Side-chain replacements in a minibinder against a bacterial response regulatory domain

A binder at this site faced a mixed surface, where nonpolar side chains that favor burial lay beside charged ones that need water or a polar partner. The target was a response regulatory domain-containing protein from candidate phyla bacteria, and the binder was an 81-residue helical minibinder. All structures and binding outcomes here were computed by a structure prediction model, and none was measured.

Target sequence: MSSISSRDDVFLGGVRVLVVDDSGPVRGLMTEILEQYGAAVTTVSSASEALEILAHERPDVLVSDLEMPDKDGYWLIGQIRGLPPWRGGATPAAALTGLTGPEERARILRAGFQYHIEKPVAPRKLAGIVAILAKAQSP

Starting binder: ESERARYRRALDRLLRLIARLFRFLRRNPSPDARNAELRDLADTYSEFFAQVPDDPRSIGADEIERAARELEDRFEAAIRR

Folding the sequences together gives this model.
């Protein structure tokens, strides 16, 4: 007989995460954090590249910066949500942002993101949000 | 404006150092005392980084720069052993 008492474990084994951010330092840190919890991480530096990768790799979770040159995170989520679910249109997504106010937070959720994450973010909190998102896609 | 740019550069440097530390630990999983020290360091600086406020003027570039220098010094000292 065993008693399972671990409450603090976050485990992302088998979870494929696409990270979109134009900052190399941010992409590097996000990769190291999520891989520490077992995730398979792909990073891209632009919204256009993210849309291409999503179509081919079909990640389980998207984490996207909002502020990117040319096409921002709002453009990206809009393109994704225009896709049918079997083409990735329902991919769970979190917006990764800097400073933001209540109106922008509301805009983020209306755009199709399920979570808003302010940068910088604690490693365990980031991994926990990704775990929640990965589980939520299963009916 | 110049203070905001300096803040951003300091933050980028700190992010890179933290990422290097996590990468080192992932590639060197030995349970020796050095790596225990490095894991404590990673936790400490990840917790510090996570508490940086939304407004960069609340924690100035000096604080971030000092944190980055301290992390780099301690990381390099530990891996030199």
């Amino acid at each position: 007989m065993s008693s399972i008492s671990s409450r603090d474990d976050v485990f992302l084994g088998g979870v494929r995460v696409l990270v979109v951010d134009d900052s190399g330092p941010v992409r590097g840190l996000m990769t190291e954090i999520l891989e520490q919890y077992g995730a398979a991480v792909t990073t891209v530096s632009s919204a256009s590249e993210a849309l291409e990768i999503l179509a081919h790799e079909r990640p389980d979770v998207l984490v996207s910066d909002l502020e990117m040159p040319d096409k921002d995170g709002y453009w990206l989520i809009g393109q994704i949500r225009g896709l049918p679910p079997w083409r990735g249109g329902a991919t769970p997504a979190a917006a990764l942002t800097g400073l933001t106010g209540p109106e922008e937070r509301a805009r983020i959720l209306r755009a199709g993101f399920q979570y808003h994450i302010e940068k910088p973010v604690a490693p365990r909190k980031l991994a926990g949000i990704v775990a929640i998102l990965a589980k939520a896609q299963s009916p | 404006e110049s203070e905001r740019a300096r803040y951003r550069r300091a933050l980028d440097r700190l992010l890179r150092l933290i990422a290097r530390l996590f990468r080192f630990l992932r590639r060197n999983p030995s349970p020796d005392a050095r790596n225990a020290e490095l894991r404590d360091l990673a936790d400490t600086y990840s917790e510090f980084f996570a508490q940086v406020p939304d407004d960069p003027r609340s924690i100035g570039a000096d604080e971030i720069e000092r944190a980055a220098r301290e992390l780099e010094d301690r990381f390099e000292a530990a891996i030199r052993r």

Each mutant was made from the working design, the best binder up to that point, and compared with it.

The first mutant combined p.Leu15Ala, p.Ala33Pro and p.Ala50Ser. The old residues had no assignable contacts, because the starting binder could not be placed reliably. The mutant came out ahead in the prediction and became the working design. Ala15 rested on target Pro25, while Ser50 met target Lys119 and hydrogen-bonded to the backbone of target Val121. Pro33 made no lasting contact. A closer fit and the hydrogen bond may both have helped.

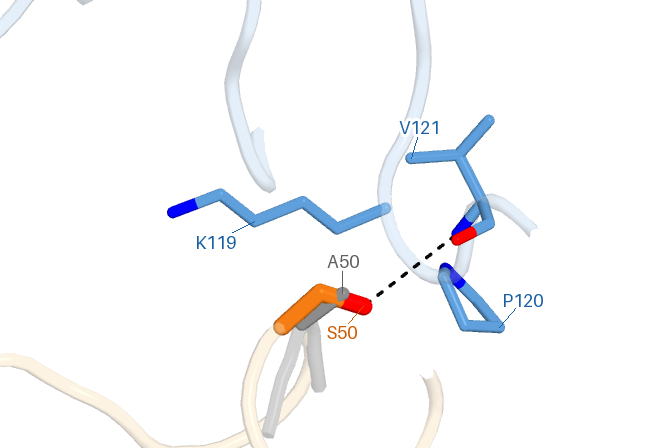
Replacement p.Ala50Ser, with the old binder overlaid on the new pose, the old side chain gray, the new one orange, and target Lys119, Pro120 and Val121 blue. The close-ups each come from a single predicted structure, whose polar contacts are dashed; the text goes by what most predictions agree on, which may be fewer bonds.

In helix 3, p.Arg80Ala removed an arginine that had no stable target contact. Predicted binding was essentially unchanged, and the replacement was not kept. Alanine also found no partner, consistent with a position outside the interface.

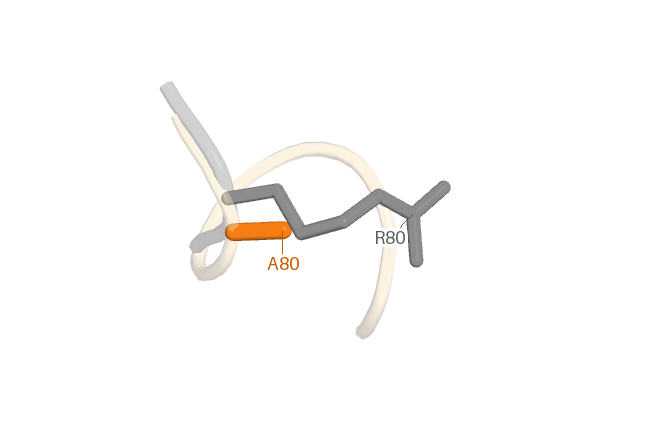
Replacement p.Arg80Ala, with no target residue near enough to draw.

The pair p.Phe48Trp and p.Phe49Tyr altered helix 2, where Phe49 lay against target Val26 and Leu29 and Phe48 had no regular partner. This mutant fell far behind in the prediction. It could not be placed reliably, so contacts did not reveal which replacement was responsible.

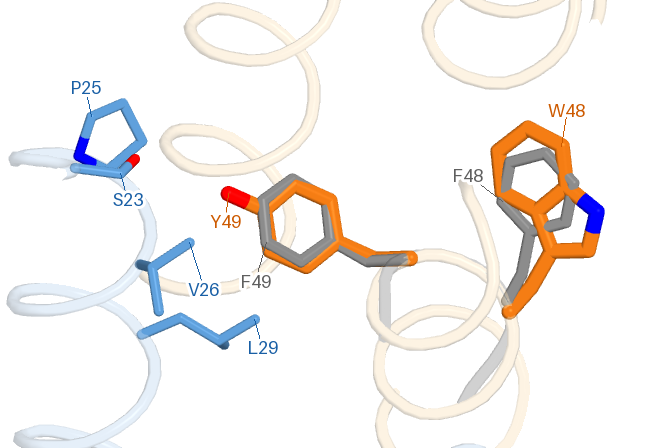
Replacements p.Phe48Trp and p.Phe49Tyr, overlaid on the earlier pose, with target Ser23, Pro25, Val26 and Leu29.

With p.Arg26Phe, an aromatic ring replaced an arginine salt-bridged to target Glu32. Predicted binding was much weaker. No dependable arrangement emerged, plausibly because phenylalanine cannot offset the glutamate's charge.

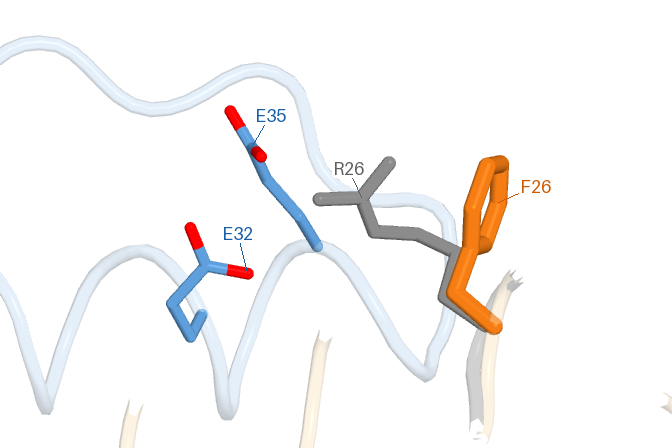
Replacement p.Arg26Phe, overlaid on the earlier pose, with target Glu32 and Glu35.

Next, p.Ile18Leu accompanied p.Phe49Tyr. Both old residues touched target Leu29, and Phe49 also reached target Val26. The mutant was predicted to bind far more tightly and became the working design. In a shifted pose, Leu18 still met target Leu29, and Tyr49 spanned target Leu29 and Pro120. Binder Ala15 and Arg16 gained contacts with target Leu29 and Pro25, respectively, and Arg26 added a salt bridge to target Glu35, although Gln51 lost target Pro120. The gain probably reflected this broader reseating and could not be assigned to either replacement. It also suggested that Trp48, or tyrosine without Leu18, had caused the earlier setback.

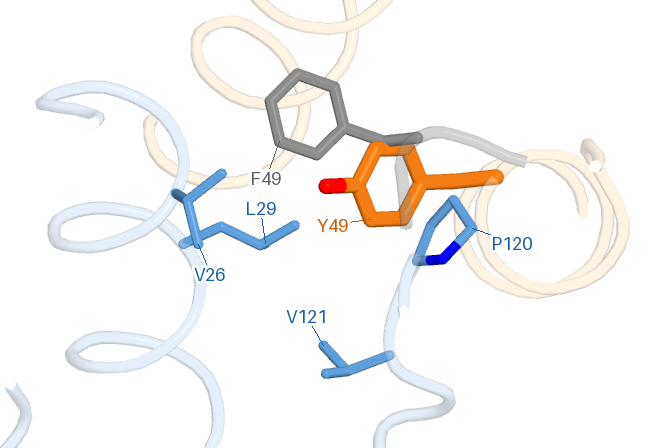
Replacement p.Phe49Tyr with target Val26, Leu29, Pro120 and Val121.

Three arginines changed in p.Arg16Ser, p.Arg23Ala and p.Arg26Lys. Arg16 had touched target Pro25, Arg23 had paired with target Glu32, and Arg26 with target Glu32 and Glu35. The result was markedly inferior by the score. Lys26 kept both salt bridges, but Ser16 and Ala23 only grazed their partners. Those losses likely outweighed new contacts from binder Leu11 to target Pro120 and from binder Phe22 to target Glu32.

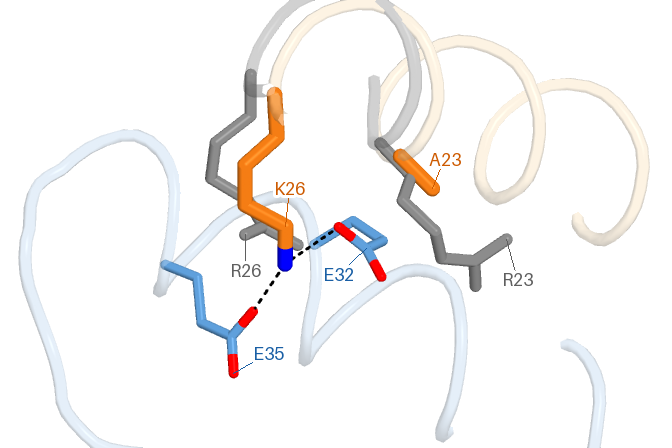
Replacements p.Arg26Lys and p.Arg23Ala with target Glu32 and Glu35.

Another mutant carried p.Ala15Val, p.Arg16Tyr and p.Asp54Tyr. Ala15 had contacted target Pro25 and Leu29, Arg16 had met that same proline, and Asp54 had brushed target Gly98 and Lys119. It was predicted to bind much more weakly. Val15 added target Val26 and Tyr54 settled against both loop residues, but the pose moved. Tyr16 only skimmed target Pro25, binder Asp12 lost it, and binder Arg23 lost its salt bridge. Added bulk may have displaced helix 1.

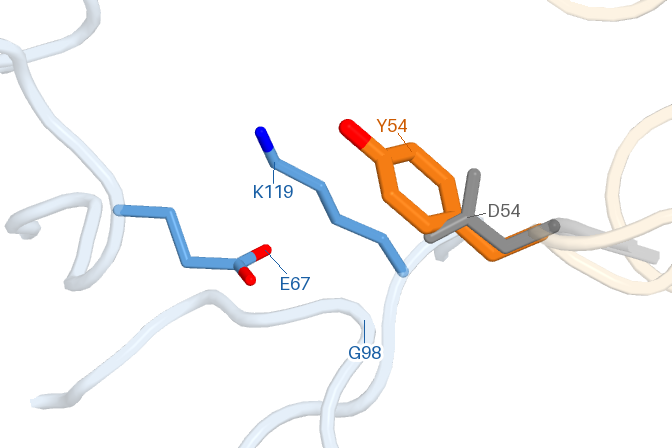
Replacement p.Asp54Tyr with target Glu67, Gly98 and Lys119.

The set p.Phe22His, p.Arg23Glu and p.Ser46Gly changed a ring covering target Leu29, Ile33 and Gln36, an arginine paired with target Glu32, and a serine against target Pro123. It came out far behind in the prediction, with no reliable placement. Lost nonpolar contact, repulsion between glutamates and a helix loosened by glycine were all possible causes.

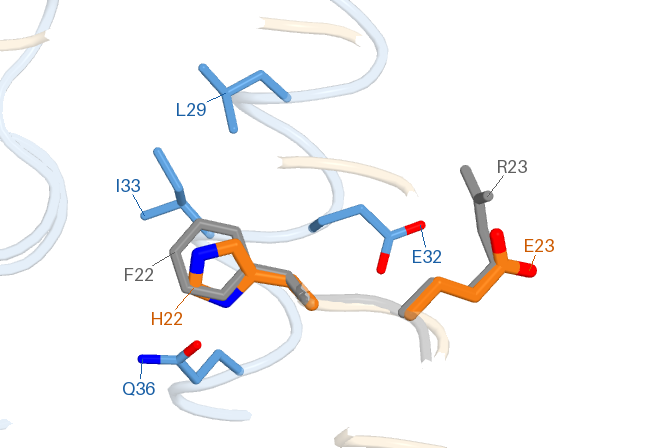
Replacements p.Phe22His and p.Arg23Glu, overlaid on the earlier pose, with target Leu29, Glu32, Ile33 and Gln36.

In a binder loop, p.Arg57Gly removed a side chain with no persistent target contact. Predicted binding was much stronger, and this mutant became the working design. Gly57 made no lasting contact either, but binder Asp54 now sat against target Lys119. Glycine may have let the loop bend more favorably, although contacts alone did not explain so large a gain.

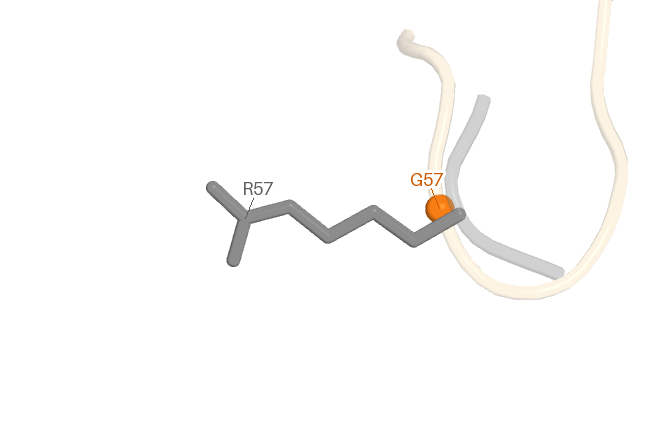
Replacement p.Arg57Gly, with no target residue within drawing range.

The replacements p.Asp12Ser, p.Phe22Thr and p.Pro53Ala came together. Asp12 had met target Pro25, Phe22 had covered target Leu29, Ile33 and Gln36, and Pro53 had grazed target Pro120. The mutant was far inferior by the score, and its placement was uncertain. Loss of the broad phenyl ring was a plausible cause, but it was not tested alone.

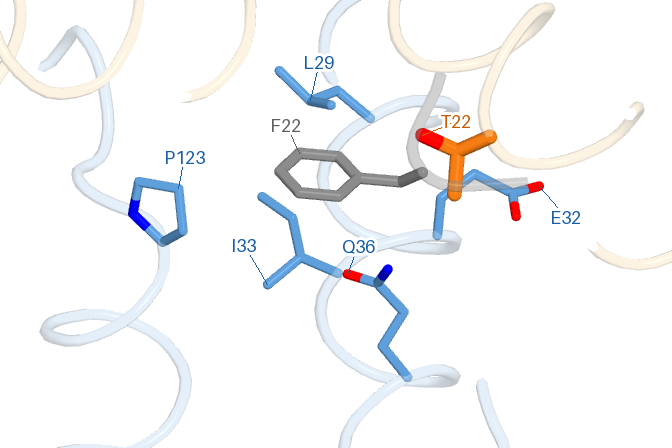
Replacement p.Phe22Thr with target Leu29, Glu32, Ile33, Gln36 and Pro123.

On its own, p.Tyr49Ile exchanged the ring spanning target Leu29 and Pro120 for a branched side chain. Predicted binding became far weaker, and no clear pose remained. Isoleucine was probably too short to link the target's helix and loop.

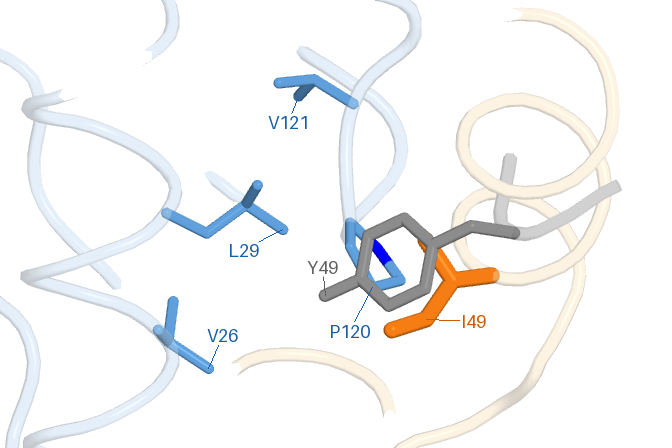
Replacement p.Tyr49Ile with target Val26, Leu29, Pro120 and Val121.

The arginine changed by p.Arg39Tyr had made only glancing contact with target Ser2. The mutant landed far behind in the prediction and lacked a trustworthy pose. So slight a contact did not account for the loss.

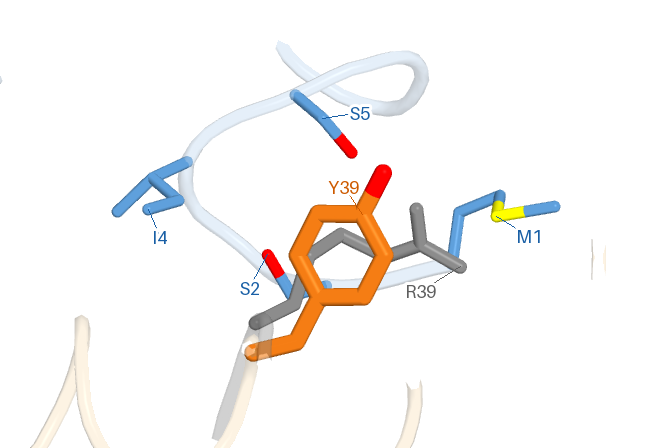
Replacement p.Arg39Tyr with target Met1, Ser2, Ile4 and Ser5.

With p.Leu18Glu, an acid replaced a leucine that by then only brushed target Leu29. Much weaker binding was predicted, without a settled arrangement. A charge here may have disturbed the binder's own nonpolar packing.

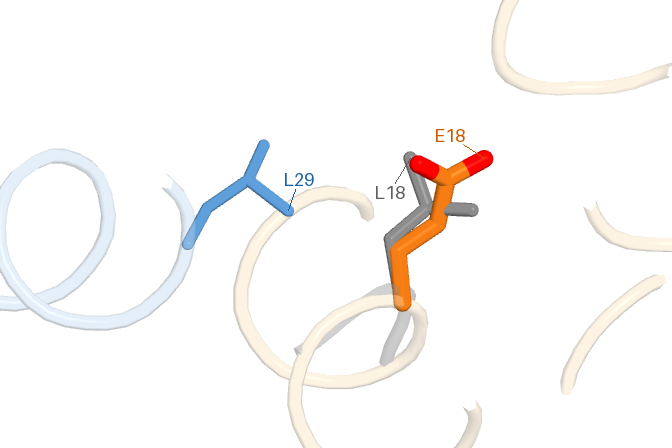
Replacement p.Leu18Glu, overlaid on the earlier pose, with target Leu29.

In p.Leu11Arg, the original leucine had rested against target Pro120. By the score, the mutant was greatly inferior. Arg11 lay near target Lys119, suggesting that a nonpolar contact had been traded for repulsion between positive charges.

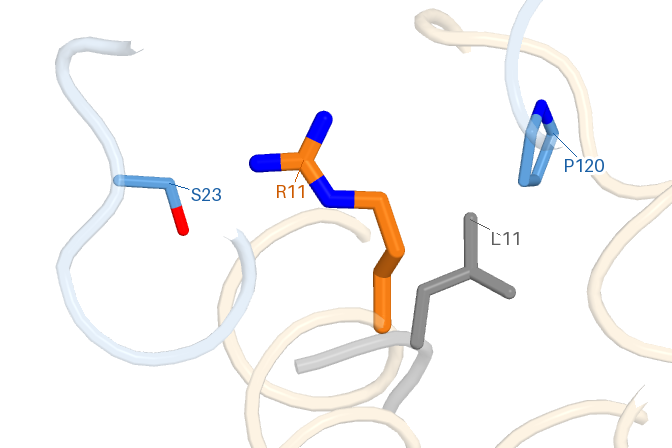
Replacement p.Leu11Arg with target Ser23 and Pro120.

A further mutant joined p.Arg4Tyr, p.Ala19Leu and p.Ser46Ala. Arg4 had no consistent partner, Ala19 sat on target Leu29, and Ser46 met target Pro123. It was predicted to bind far more weakly and could not be positioned with confidence. Leucine may have crowded a close approach between helices, though the other replacements could have contributed.

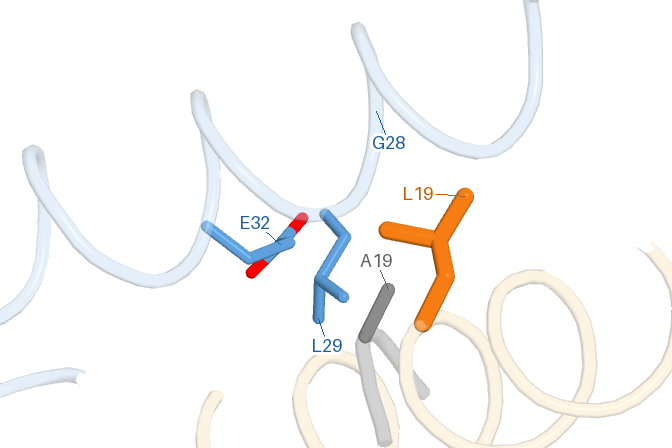
Replacement p.Ala19Leu with target Gly28, Leu29 and Glu32.

Within helix 1, p.Asp12Pro replaced an aspartate lying against target Pro25. The prediction put this mutant far behind, with no dependable pose. Proline lacks the backbone hydrogen-bond donor that a helix uses and likely distorted this segment.

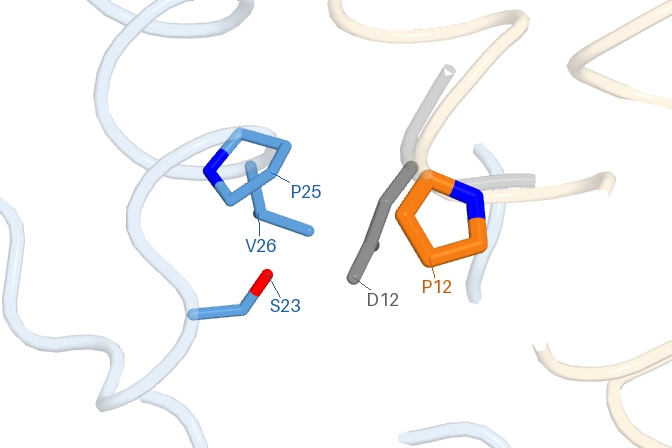
Replacement p.Asp12Pro with target Ser23, Pro25 and Val26.

Together, p.Arg26His, p.Ser46Leu and p.Val52Met altered the partner of target Glu32 and Glu35, the serine on target Pro123, and a valine skimming target Pro120. Predicted binding was much weaker, and the pose was unresolved. Histidine, shorter and mostly neutral, probably could not sustain the salt bridges, and Leu46 may have been too bulky.

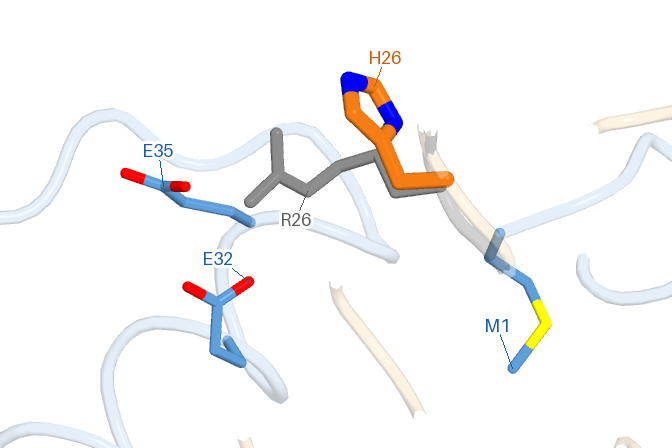
Replacement p.Arg26His, overlaid on the earlier pose, with target Met1, Glu32 and Glu35.

The combination p.Asp12Leu, p.Ala19Ser and p.Arg23His changed residues touching target Pro25, Leu29 and Glu32, respectively. It proved far inferior by the score and gave no reliable complex. A hydroxyl against target Leu29 or loss of the Arg23 salt bridge could have contributed.

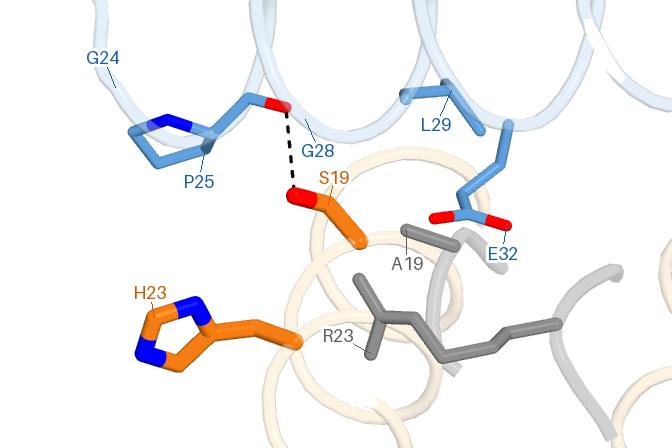
Replacements p.Ala19Ser and p.Arg23His with target Gly24, Pro25, Gly28, Leu29 and Glu32.

With p.Ala19Asp, an acidic side chain replaced the methyl resting on target Leu29. The mutant was predicted to bind much more weakly, and its position was ill defined. Aspartate was probably too large and polar for this spot, and nearby target Glu32 may have repelled it.

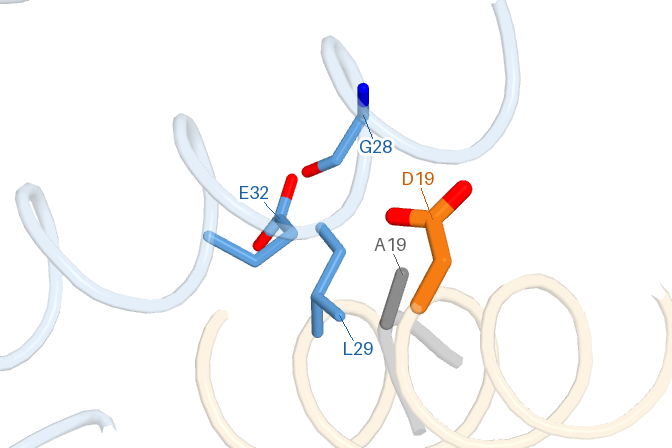
Replacement p.Ala19Asp with target Gly28, Leu29 and Glu32.

The best design carried p.Leu15Ala, p.Ile18Leu, p.Ala33Pro, p.Phe49Tyr, p.Ala50Ser and p.Arg57Gly. It came out far ahead of the starting binder in the prediction, with a confidently modelled interface.

Final binder: ESERARYRRALDRLARLLARLFRFLRRNPSPDPRNAELRDLADTYSEFYSQVPDDPGSIGADEIERAARELEDRFEAAIRR

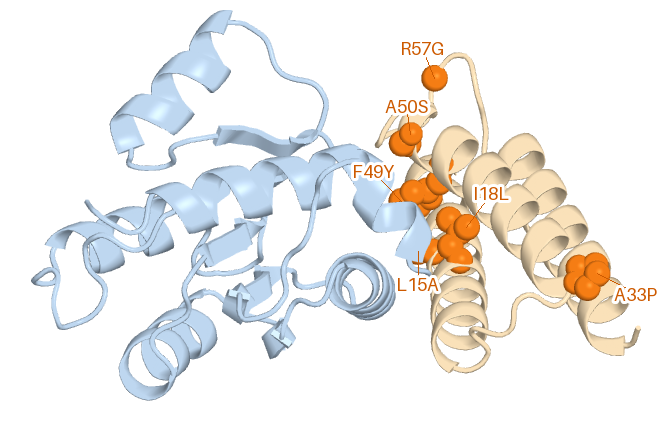
The final complex, with the target pale blue, the binder pale orange, and side chains that differ from the start as orange spheres.

Overall, the predictions favored a close nonpolar fit around target Leu29, with small alanines at binder positions 15 and 19, aromatic rings at 22 and 49, and leucine at 18. Binder Tyr49 and Leu11 covered target Pro120, while Asp12 and Arg16 met target Pro25. Long, positive side chains at binder positions 23 and 26 suited target Glu32 and Glu35. Binder Ser46, Ser50 and Asp54 lay against target Pro123, Ala122 and Lys119, respectively, and glycine was favored at loop position 57.

Single replacements in the binder argued against positive charge at 11, proline at 12, acids at 18 or 19, phenylalanine at 26, tyrosine at 39 and loss of the ring at 49. Less directly, combined replacements argued against enlarging Ala15 or Ala19, or giving up Phe22, Arg23 or Ser46.